# Interface mutations in a minibinder against a bacterial YbhB/YbcL protein

The starting design is a 72-residue minibinder that rests its second and third helices on a loop-rich surface of the target, a bacterial Raf kinase inhibitor-like protein of the YbhB/YbcL family. All structures and binding effects described here are computed, not measured.

Target sequence: MKYLMISLSFLLIANLSFAQTFTLKSTDLGGQATNKEVFDGFGCTGKNTSPQLSWENAPVGTQSFAITMYDPDAPTGSGWWHWVVFDIPKTVNVLKSNAGNITLDLMPEGVVQSLTDYGKTGYGGPCPPKKDGVHQYIITVYALKTPTLNLASSSNPALVGYYLNANAIQKASLVVYYERM

Starting design: VPFAEQLRRLVEESPIGTDEEMWKVAYEMRSIYRKFVAENGINPKNEEAAKAYQKMMEKMYEKYREAQKKQQ

Predicted starting complex, target first:
Amino acid sequence: MKYLMISLSFLLIANLSFAQTFTLKSTDLGGQATNKEVFDGFGCTGKNTSPQLSWENAPVGTQSFAITMYDPDAPTGSGWWHWVVFDIPKTVNVLKSNAGNITLDLMPEGVVQSLTDYGKTGYGGPCPPKKDGVHQYIITVYALKTPTLNLASSSNPALVGYYLNANAIQKASLVVYYERM
Amino acid sequence: VPFAEQLRRLVEESPIGTDEEMWKVAYEMRSIYRKFVAENGINPKNEEAAKAYQKMMEKMYEKYREAQKKQQ
């Protein structure tokens, strides 16, 4: 009977808690947009390559993901939506580099890439006006409580943004900066 | 003024020869489109509006490229 207490100390070790936060990462981004990510058009000559994105530690109850890129600094009073992606299956936690090029068919099955403020679907990179100062480009992953939004790819990006926030359990973001001289 | 005509007039009647001029038109087109969507909600008219917006963004950029070639 003297030795029955030894097993309780092993149970304490098994309960190591990790700080597990919903986290968005990229192997392609270091905090500044490069020529790879910059738009090809509207006076910009970038490669228009969407960055690789990965996320982890989605909250319990997540049924799908969405990804956006948004510039709040655009002189419109209501920003500029560069990339709008939703209905990403809950089993997916990565988008490959250049997944935003709709002609390459790199998105997982069922994913919708919808209209941006460029008037196109798919990724449209940074292209701030020359001499407008530094713009921030906020890349956000949304963990959503619904498996689909039931929105068409032609949906207005701000309207999609409303539904993303209405269905979000959590969000995680990266910020990249870019300016044109 | 009908939505598509409003965008068409904006692109055709505005100067679009510099980056600044082009972006001013682009931002105004986006504002007009957002207002249309806000006023009409979710309905079939929004799909037609999305197509008109896409077409006129393309025409605006084409006008910009043509002006850039002439400035060489």

Binder Met22, Trp23, Met57, Met60 and Tyr61 gather around target Phe42, while binder Trp23, Tyr27, Arg30 and Met57 meet target Trp80. Target Asp117 forms a salt bridge with binder Arg30 and a backbone hydrogen bond with binder Tyr53. Another salt bridge joins binder Asp19 to target Arg180. Each variant is built on, and compared with, the best design so far, called the incumbent.

## Tyr27Met/Arg34Glu

With Tyr27Met/Arg34Glu in helix 2, the modelled interface deteriorates. Methionine keeps the tyrosine's contacts with target Pro75 and Thr76 but loses Trp80 and Pro129. Glu34 hydrogen-bonds to target Asn156, which the arginine only grazes, yet brings a negative charge near target Asp117. Lost packing and repulsion may both contribute.

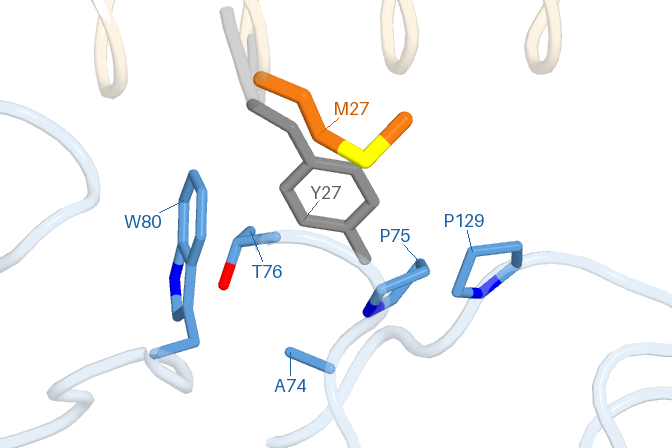
Tyr27Met, with the old side chain in gray, the new one in orange, and target residues including Pro75, Thr76, Trp80 and Pro129 in blue. These views use one predicted model apiece and draw its polar contacts as dashes; some don't hold up in repeat predictions, and the text doesn't count them.

## Gln54Ser

Gln54Ser increases predicted affinity and becomes the incumbent. In helix 3, the glutamine simply lies against target Gly119, whereas serine hydrogen-bonds to that residue's backbone. Glycine leaves its main chain accessible, which probably suits a short side chain carrying a hydroxyl.

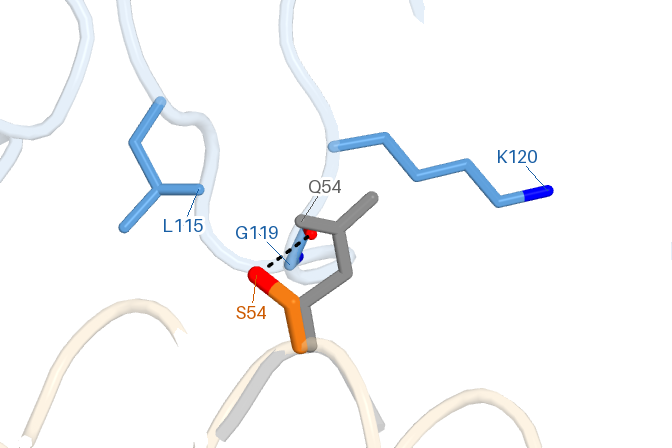
Gln54Ser beside target Leu115, Gly119 and Lys120.

## Met57Ile

Met57Ile comes out far behind in the prediction. This helix 3 residue still touches target Phe42 and Tyr118 but no longer reaches Trp80. Both side chains are hydrophobic, so shape is the likely cause: flexible methionine can extend among the aromatic rings in a way that shorter, branched isoleucine cannot.

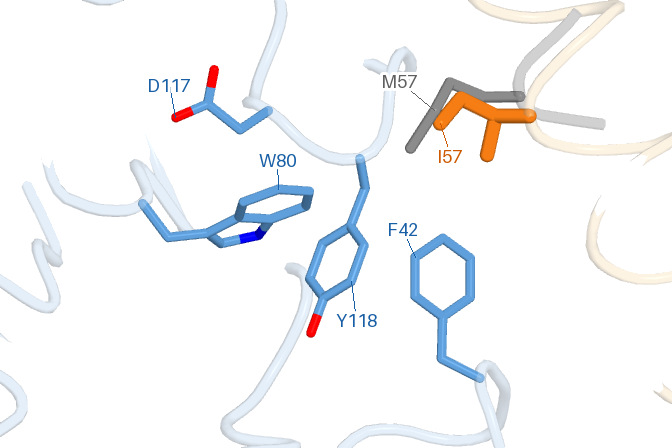
Met57Ile among target Phe42, Trp80 and Tyr118.

## Trp23Phe

Predicted affinity decreases with Trp23Phe. From helix 2, tryptophan spans target Phe42, Trp80, Cys127 and Pro129, while phenylalanine retains only Pro129. A single ring appears too small to cover this broad nonpolar patch.

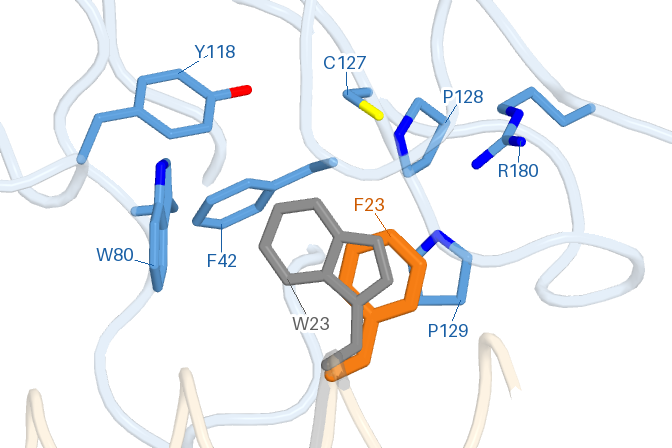
Trp23Phe with target Phe42, Trp80, Cys127 and Pro129.

## Arg34Lys/Ile42Phe/Glu47Phe

The Arg34Lys/Ile42Phe/Glu47Phe variant falls far behind, and the prediction cannot place it reliably on the target. In the incumbent, binder Arg34 now hydrogen-bonds to target Ser78 and pairs with Asp117. The binder's loop residue Ile42 meets target Tyr163, and its helix 3 residue Glu47 skims target Ser154. Lysine may fail to reproduce the arginine's bonds, but no single mutation can be blamed.

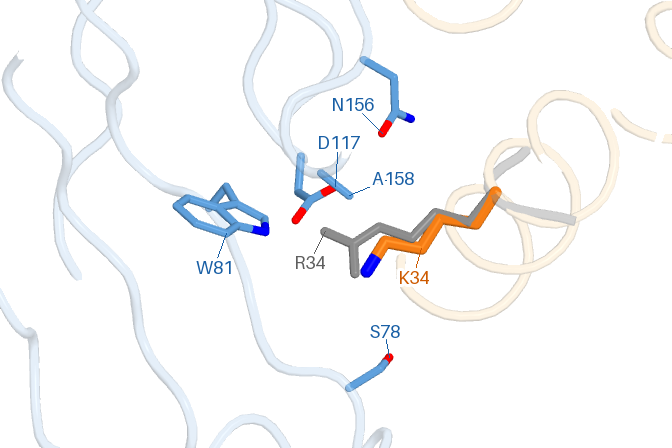
Arg34Lys near target Ser78, Asp117 and Asn156.

## Tyr53Thr/Tyr61Met

The modelled interface deteriorates sharply with Tyr53Thr/Tyr61Met, leaving no dependable binding arrangement. Helix 3 gives up two aromatic rings: Tyr53, which lies against target Asp117 and Gly119, and Tyr61, which covers target Gly41 and Phe42. Threonine is probably too short to keep the hydrogen bond to the Asp117 backbone.

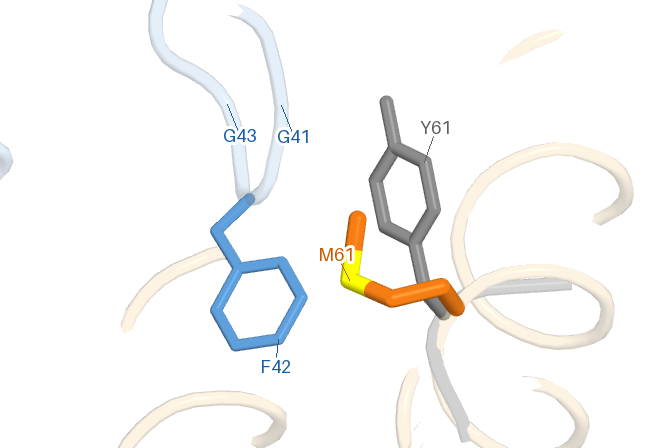
Tyr61Met, superimposed on the earlier design's pose, beside target Gly41, Phe42 and Gly43.

## Tyr53Glu

Tyr53Glu alone causes a large decrease in predicted affinity, and the binder's position becomes uncertain. The mutation removes both the ring and the hydroxyl that engage target Asp117. It would also put a carboxylate near that acidic residue, so repulsion plausibly compounds the loss.

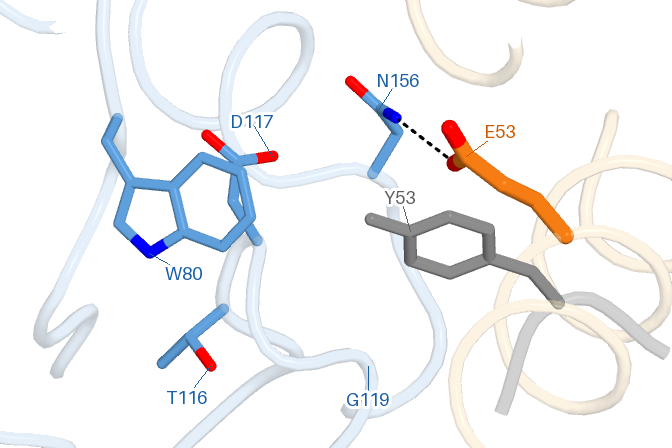
Tyr53Glu with target Trp80, Asp117 and Gly119.

## Ala26Val/Arg30Thr/Val37Tyr

Ala26Val/Arg30Thr/Val37Tyr, all in helix 2, comes out far behind in the prediction. Arg30 hydrogen-bonds to target Thr76, Ser78 and the Gly79 backbone, besides pairing with Asp117; threonine merely brushes Thr76 and Trp80. Val26 makes fuller contact with target Trp80 than alanine does, and Tyr37 keeps valine's contact with target Asn156. Elsewhere, binder Asp19 loses its salt bridge and Met57 leaves target Trp80. The missing polar network at position 30 is a likely, though not isolated, cause.

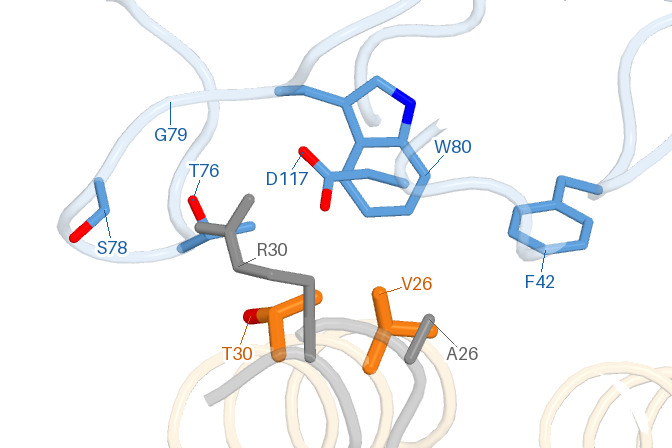
Arg30Thr and Ala26Val facing target Thr76, Ser78, Trp80 and Asp117.

## Met22His/Ala50Phe

Predicted affinity drops steeply for Met22His/Ala50Phe, which yields no trustworthy complex. In helix 2, a more polar histidine replaces the methionine against target Phe42. In helix 3, a bulky ring replaces an alanine that only just reaches target Leu115 and Ser154. Poorer hydrophobic contact or crowding could each be responsible.

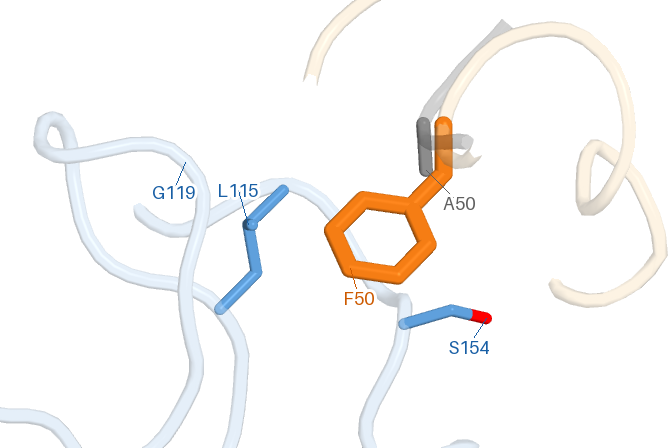
Ala50Phe near target Leu115, Gly119 and Ser154.

## Glu47Asp/Tyr53Trp

With Glu47Asp/Tyr53Trp, the modelled interface deteriorates greatly. Binder position 47 stays peripheral. Trp53 still touches target Asp117 but lacks tyrosine's backbone hydrogen bond and its contact with Gly119. Other contacts shift: binder Arg30 loses a hydrogen bond to target Ser78, while binder Tyr33 gains one to target Asn156. The result suggests that an aromatic ring alone is not enough at position 53.

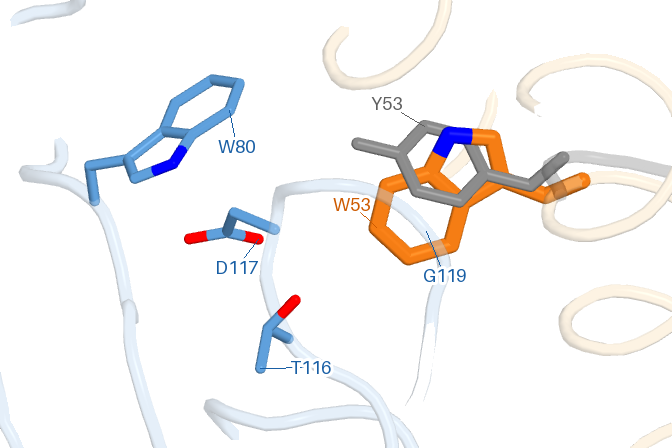
Tyr53Trp beside target Trp80, Asp117 and Gly119.

## Ala26Val/Arg30Phe/Ser54Ala

The prediction puts Ala26Val/Arg30Phe/Ser54Ala far behind the incumbent. Phe30 lies against target Thr76, Ser78, Trp80 and Asp117 but offers none of arginine's hydrogen bonds or charge. Ala54 likewise trades the hydrogen bond to target Gly119 for nonpolar contact. Val26 meets target Phe42 and Trp80, while binder Trp23 loses target Trp80 and Pro129, and the Asp19 salt bridge opens. Added hydrophobic bulk seems a poor substitute for polar bonds along these loops.

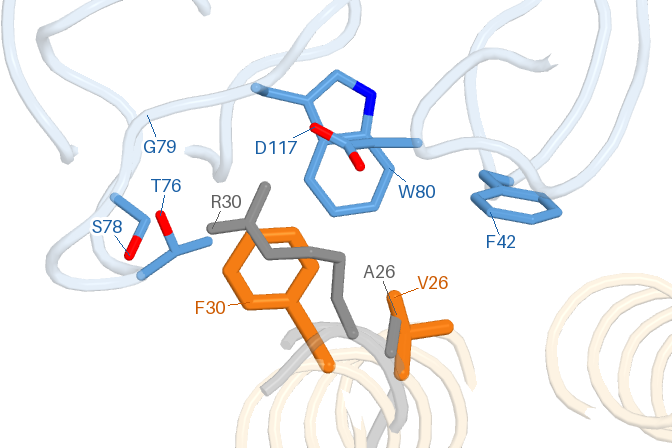
Arg30Phe and Ala26Val with target Phe42, Ser78, Trp80 and Asp117.

## Asp19Phe/Tyr61Phe

Asp19Phe/Tyr61Phe greatly decreases predicted affinity. In helix 2, Phe19 settles against target Pro128 and Pro129 at the expense of the salt bridge to Arg180. Phe61 retains target Phe42 but not Gly41, and binder Trp23, Tyr27 and Arg30 each shed some packing. The lost charge pair may matter most, although this variant does not separate the two mutations.

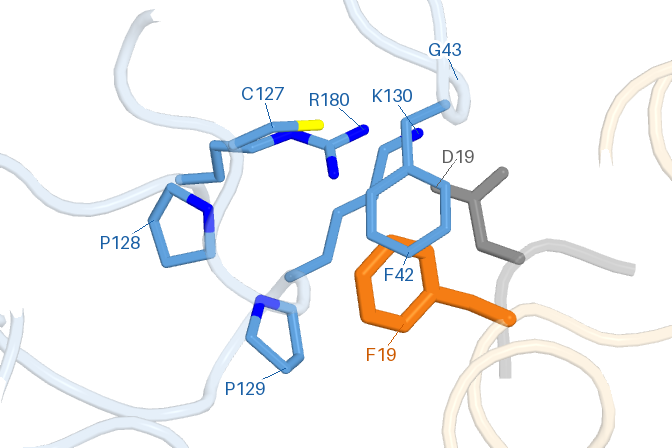
Asp19Phe near target Pro128, Pro129 and Arg180.

## Arg34Lys/Tyr53Ser

Arg34Lys/Tyr53Ser also finishes far behind, with no reliably predicted placement. Both of the replaced residues engage target Asp117, arginine through a salt bridge and tyrosine through packing and a backbone hydrogen bond. The outcome fits the other replacements of Tyr53, but lysine may share the responsibility.

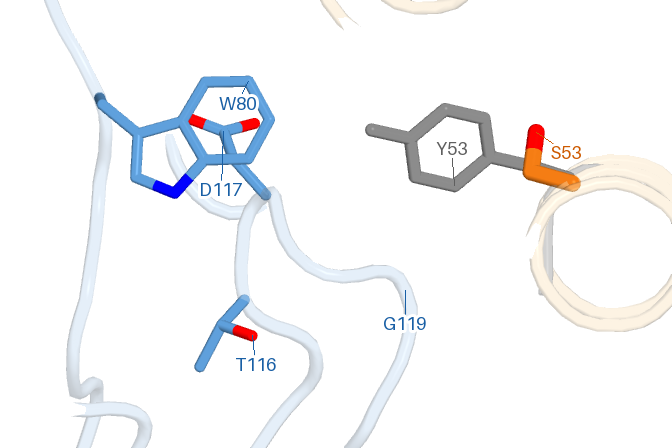
Tyr53Ser, overlaid on the earlier design's pose, with target Trp80, Asp117 and Gly119.

## Asp19Glu/Ile42Phe

The modelled interface improves with Asp19Glu/Ile42Phe, and both mutations join Ser54 in the incumbent. The longer Glu19 preserves the salt bridge to target Arg180 and adds contact with Gly43. The binder's new Phe42 only grazes target Leu159 and Tyr163, whereas isoleucine rests against Tyr163. Binder Trp23 gains a hydrogen bond to the backbone of target Phe42 but loses Pro129, and binder Tyr64 leaves target Gly43. These mixed changes do not clearly explain the gain.

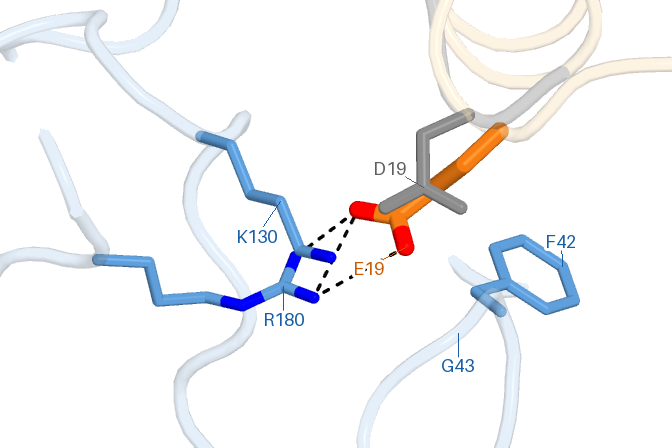
Asp19Glu beside target Gly43, Lys130 and Arg180.

## Arg30Lys/Arg34Tyr/Tyr61Asp

Predicted affinity increases with Arg30Lys/Arg34Tyr/Tyr61Asp, which becomes the incumbent. Lys30 gives up target Thr76 but, unlike threonine or phenylalanine, keeps the Asp117 salt bridge and hydrogen bonds to Ser78 and Gly79. In the preceding incumbent, Arg34 only leans on target Ala158; Tyr34 also contacts Asn156 and hydrogen-bonds to Asp117. Asp61 loses target Gly41 but stays against Phe42 and bonds to its backbone. Binder Glu19 meanwhile shifts from target Gly43 to Lys130. Adding hydrogen bonds while keeping the charge at position 30 plausibly helps, but the credit belongs to the set.

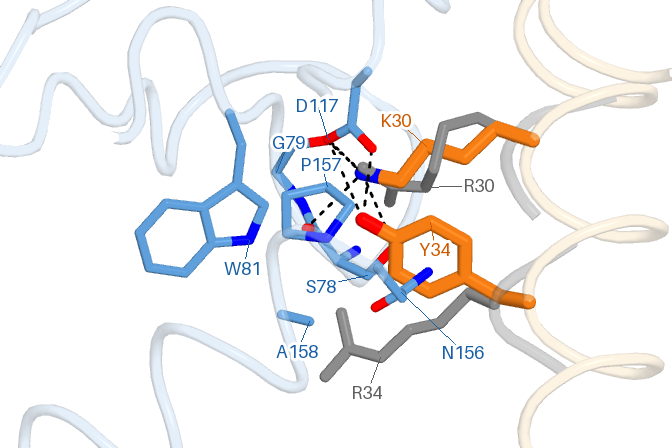
Arg30Lys and Arg34Tyr with target Ser78, Gly79, Asp117, Asn156 and Ala158.

## Glu19Asp/Phe42Ile

Glu19Asp/Phe42Ile restores two starting residues and leaves predicted affinity essentially unchanged, so the incumbent stays. Asp19 makes the same contacts as glutamate with target Lys130 and Arg180. Binder Phe42 by now rests against target Leu159 and Tyr163, and isoleucine keeps only Leu159. Binder Tyr27 and Lys30 pick up target Pro129 and Thr76, respectively, perhaps in compensation. The earlier benefit of Asp19Glu/Ile42Phe thus seems to depend on the surrounding sequence.

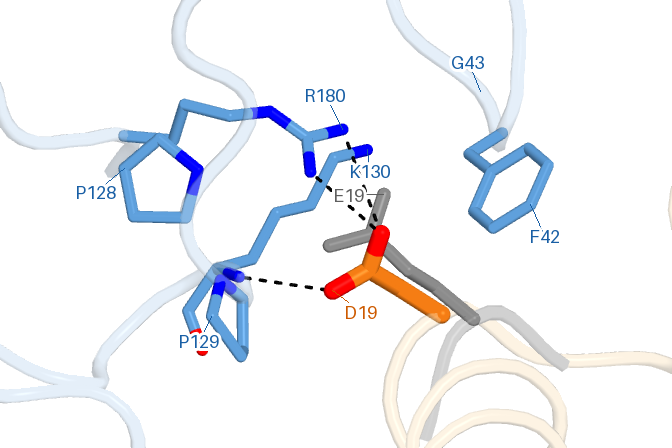
Glu19Asp near target Pro129, Lys130 and Arg180.

## Final design: Asp19Glu/Arg30Lys/Arg34Tyr/Ile42Phe/Gln54Ser/Tyr61Asp

The best design overall carries these six mutations. It comes out far ahead of the starting design in the prediction, and its interface is modelled with confidence.

Final sequence: VPFAEQLRRLVEESPIGTEEEMWKVAYEMKSIYYKFVAENGFNPKNEEAAKAYSKMMEKMDEKYREAQKKQQ

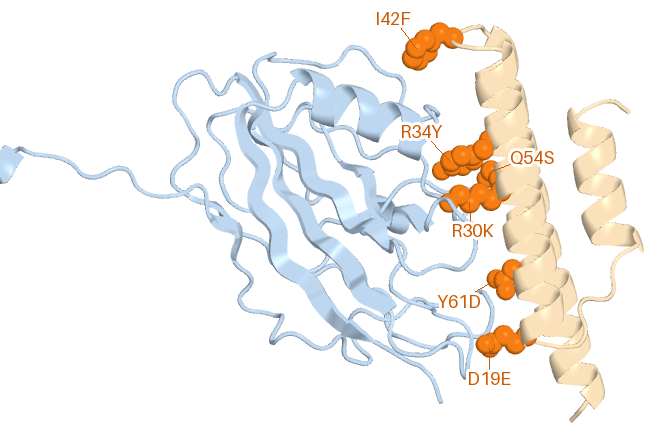
The final complex, with the target in pale blue, the binder in pale orange and the side chains that differ from the start as orange spheres.

## What the target wants from a binder

Around target Phe42 and Trp80, the predictions favor hydrophobic side chains of particular shapes: a broad tryptophan at binder position 23 and a flexible methionine at 57, each supported by a single mutation. Binder Met22, Tyr27 and Met60 complete this surface, although their individual contributions are untested.

Along target Ser78, Gly79, Asp117 and Gly119, they favor polar partners, often bonded to the backbone. These are a long, positive lysine or arginine at binder position 30, tyrosine at 53 and serine at 54. Binder Tyr34 and Asp61 are favored in combination with Lys30. Position 19 suits either acidic residue opposite target Arg180, and binder position 42 accommodates isoleucine or phenylalanine.

The predictions argue against a smaller ring at 23, isoleucine at 57 and every tested replacement of Tyr53. Less directly, the combined mutations also caution against removing the charge at 19 or 30 and against placing an acidic side chain beside target Asp117.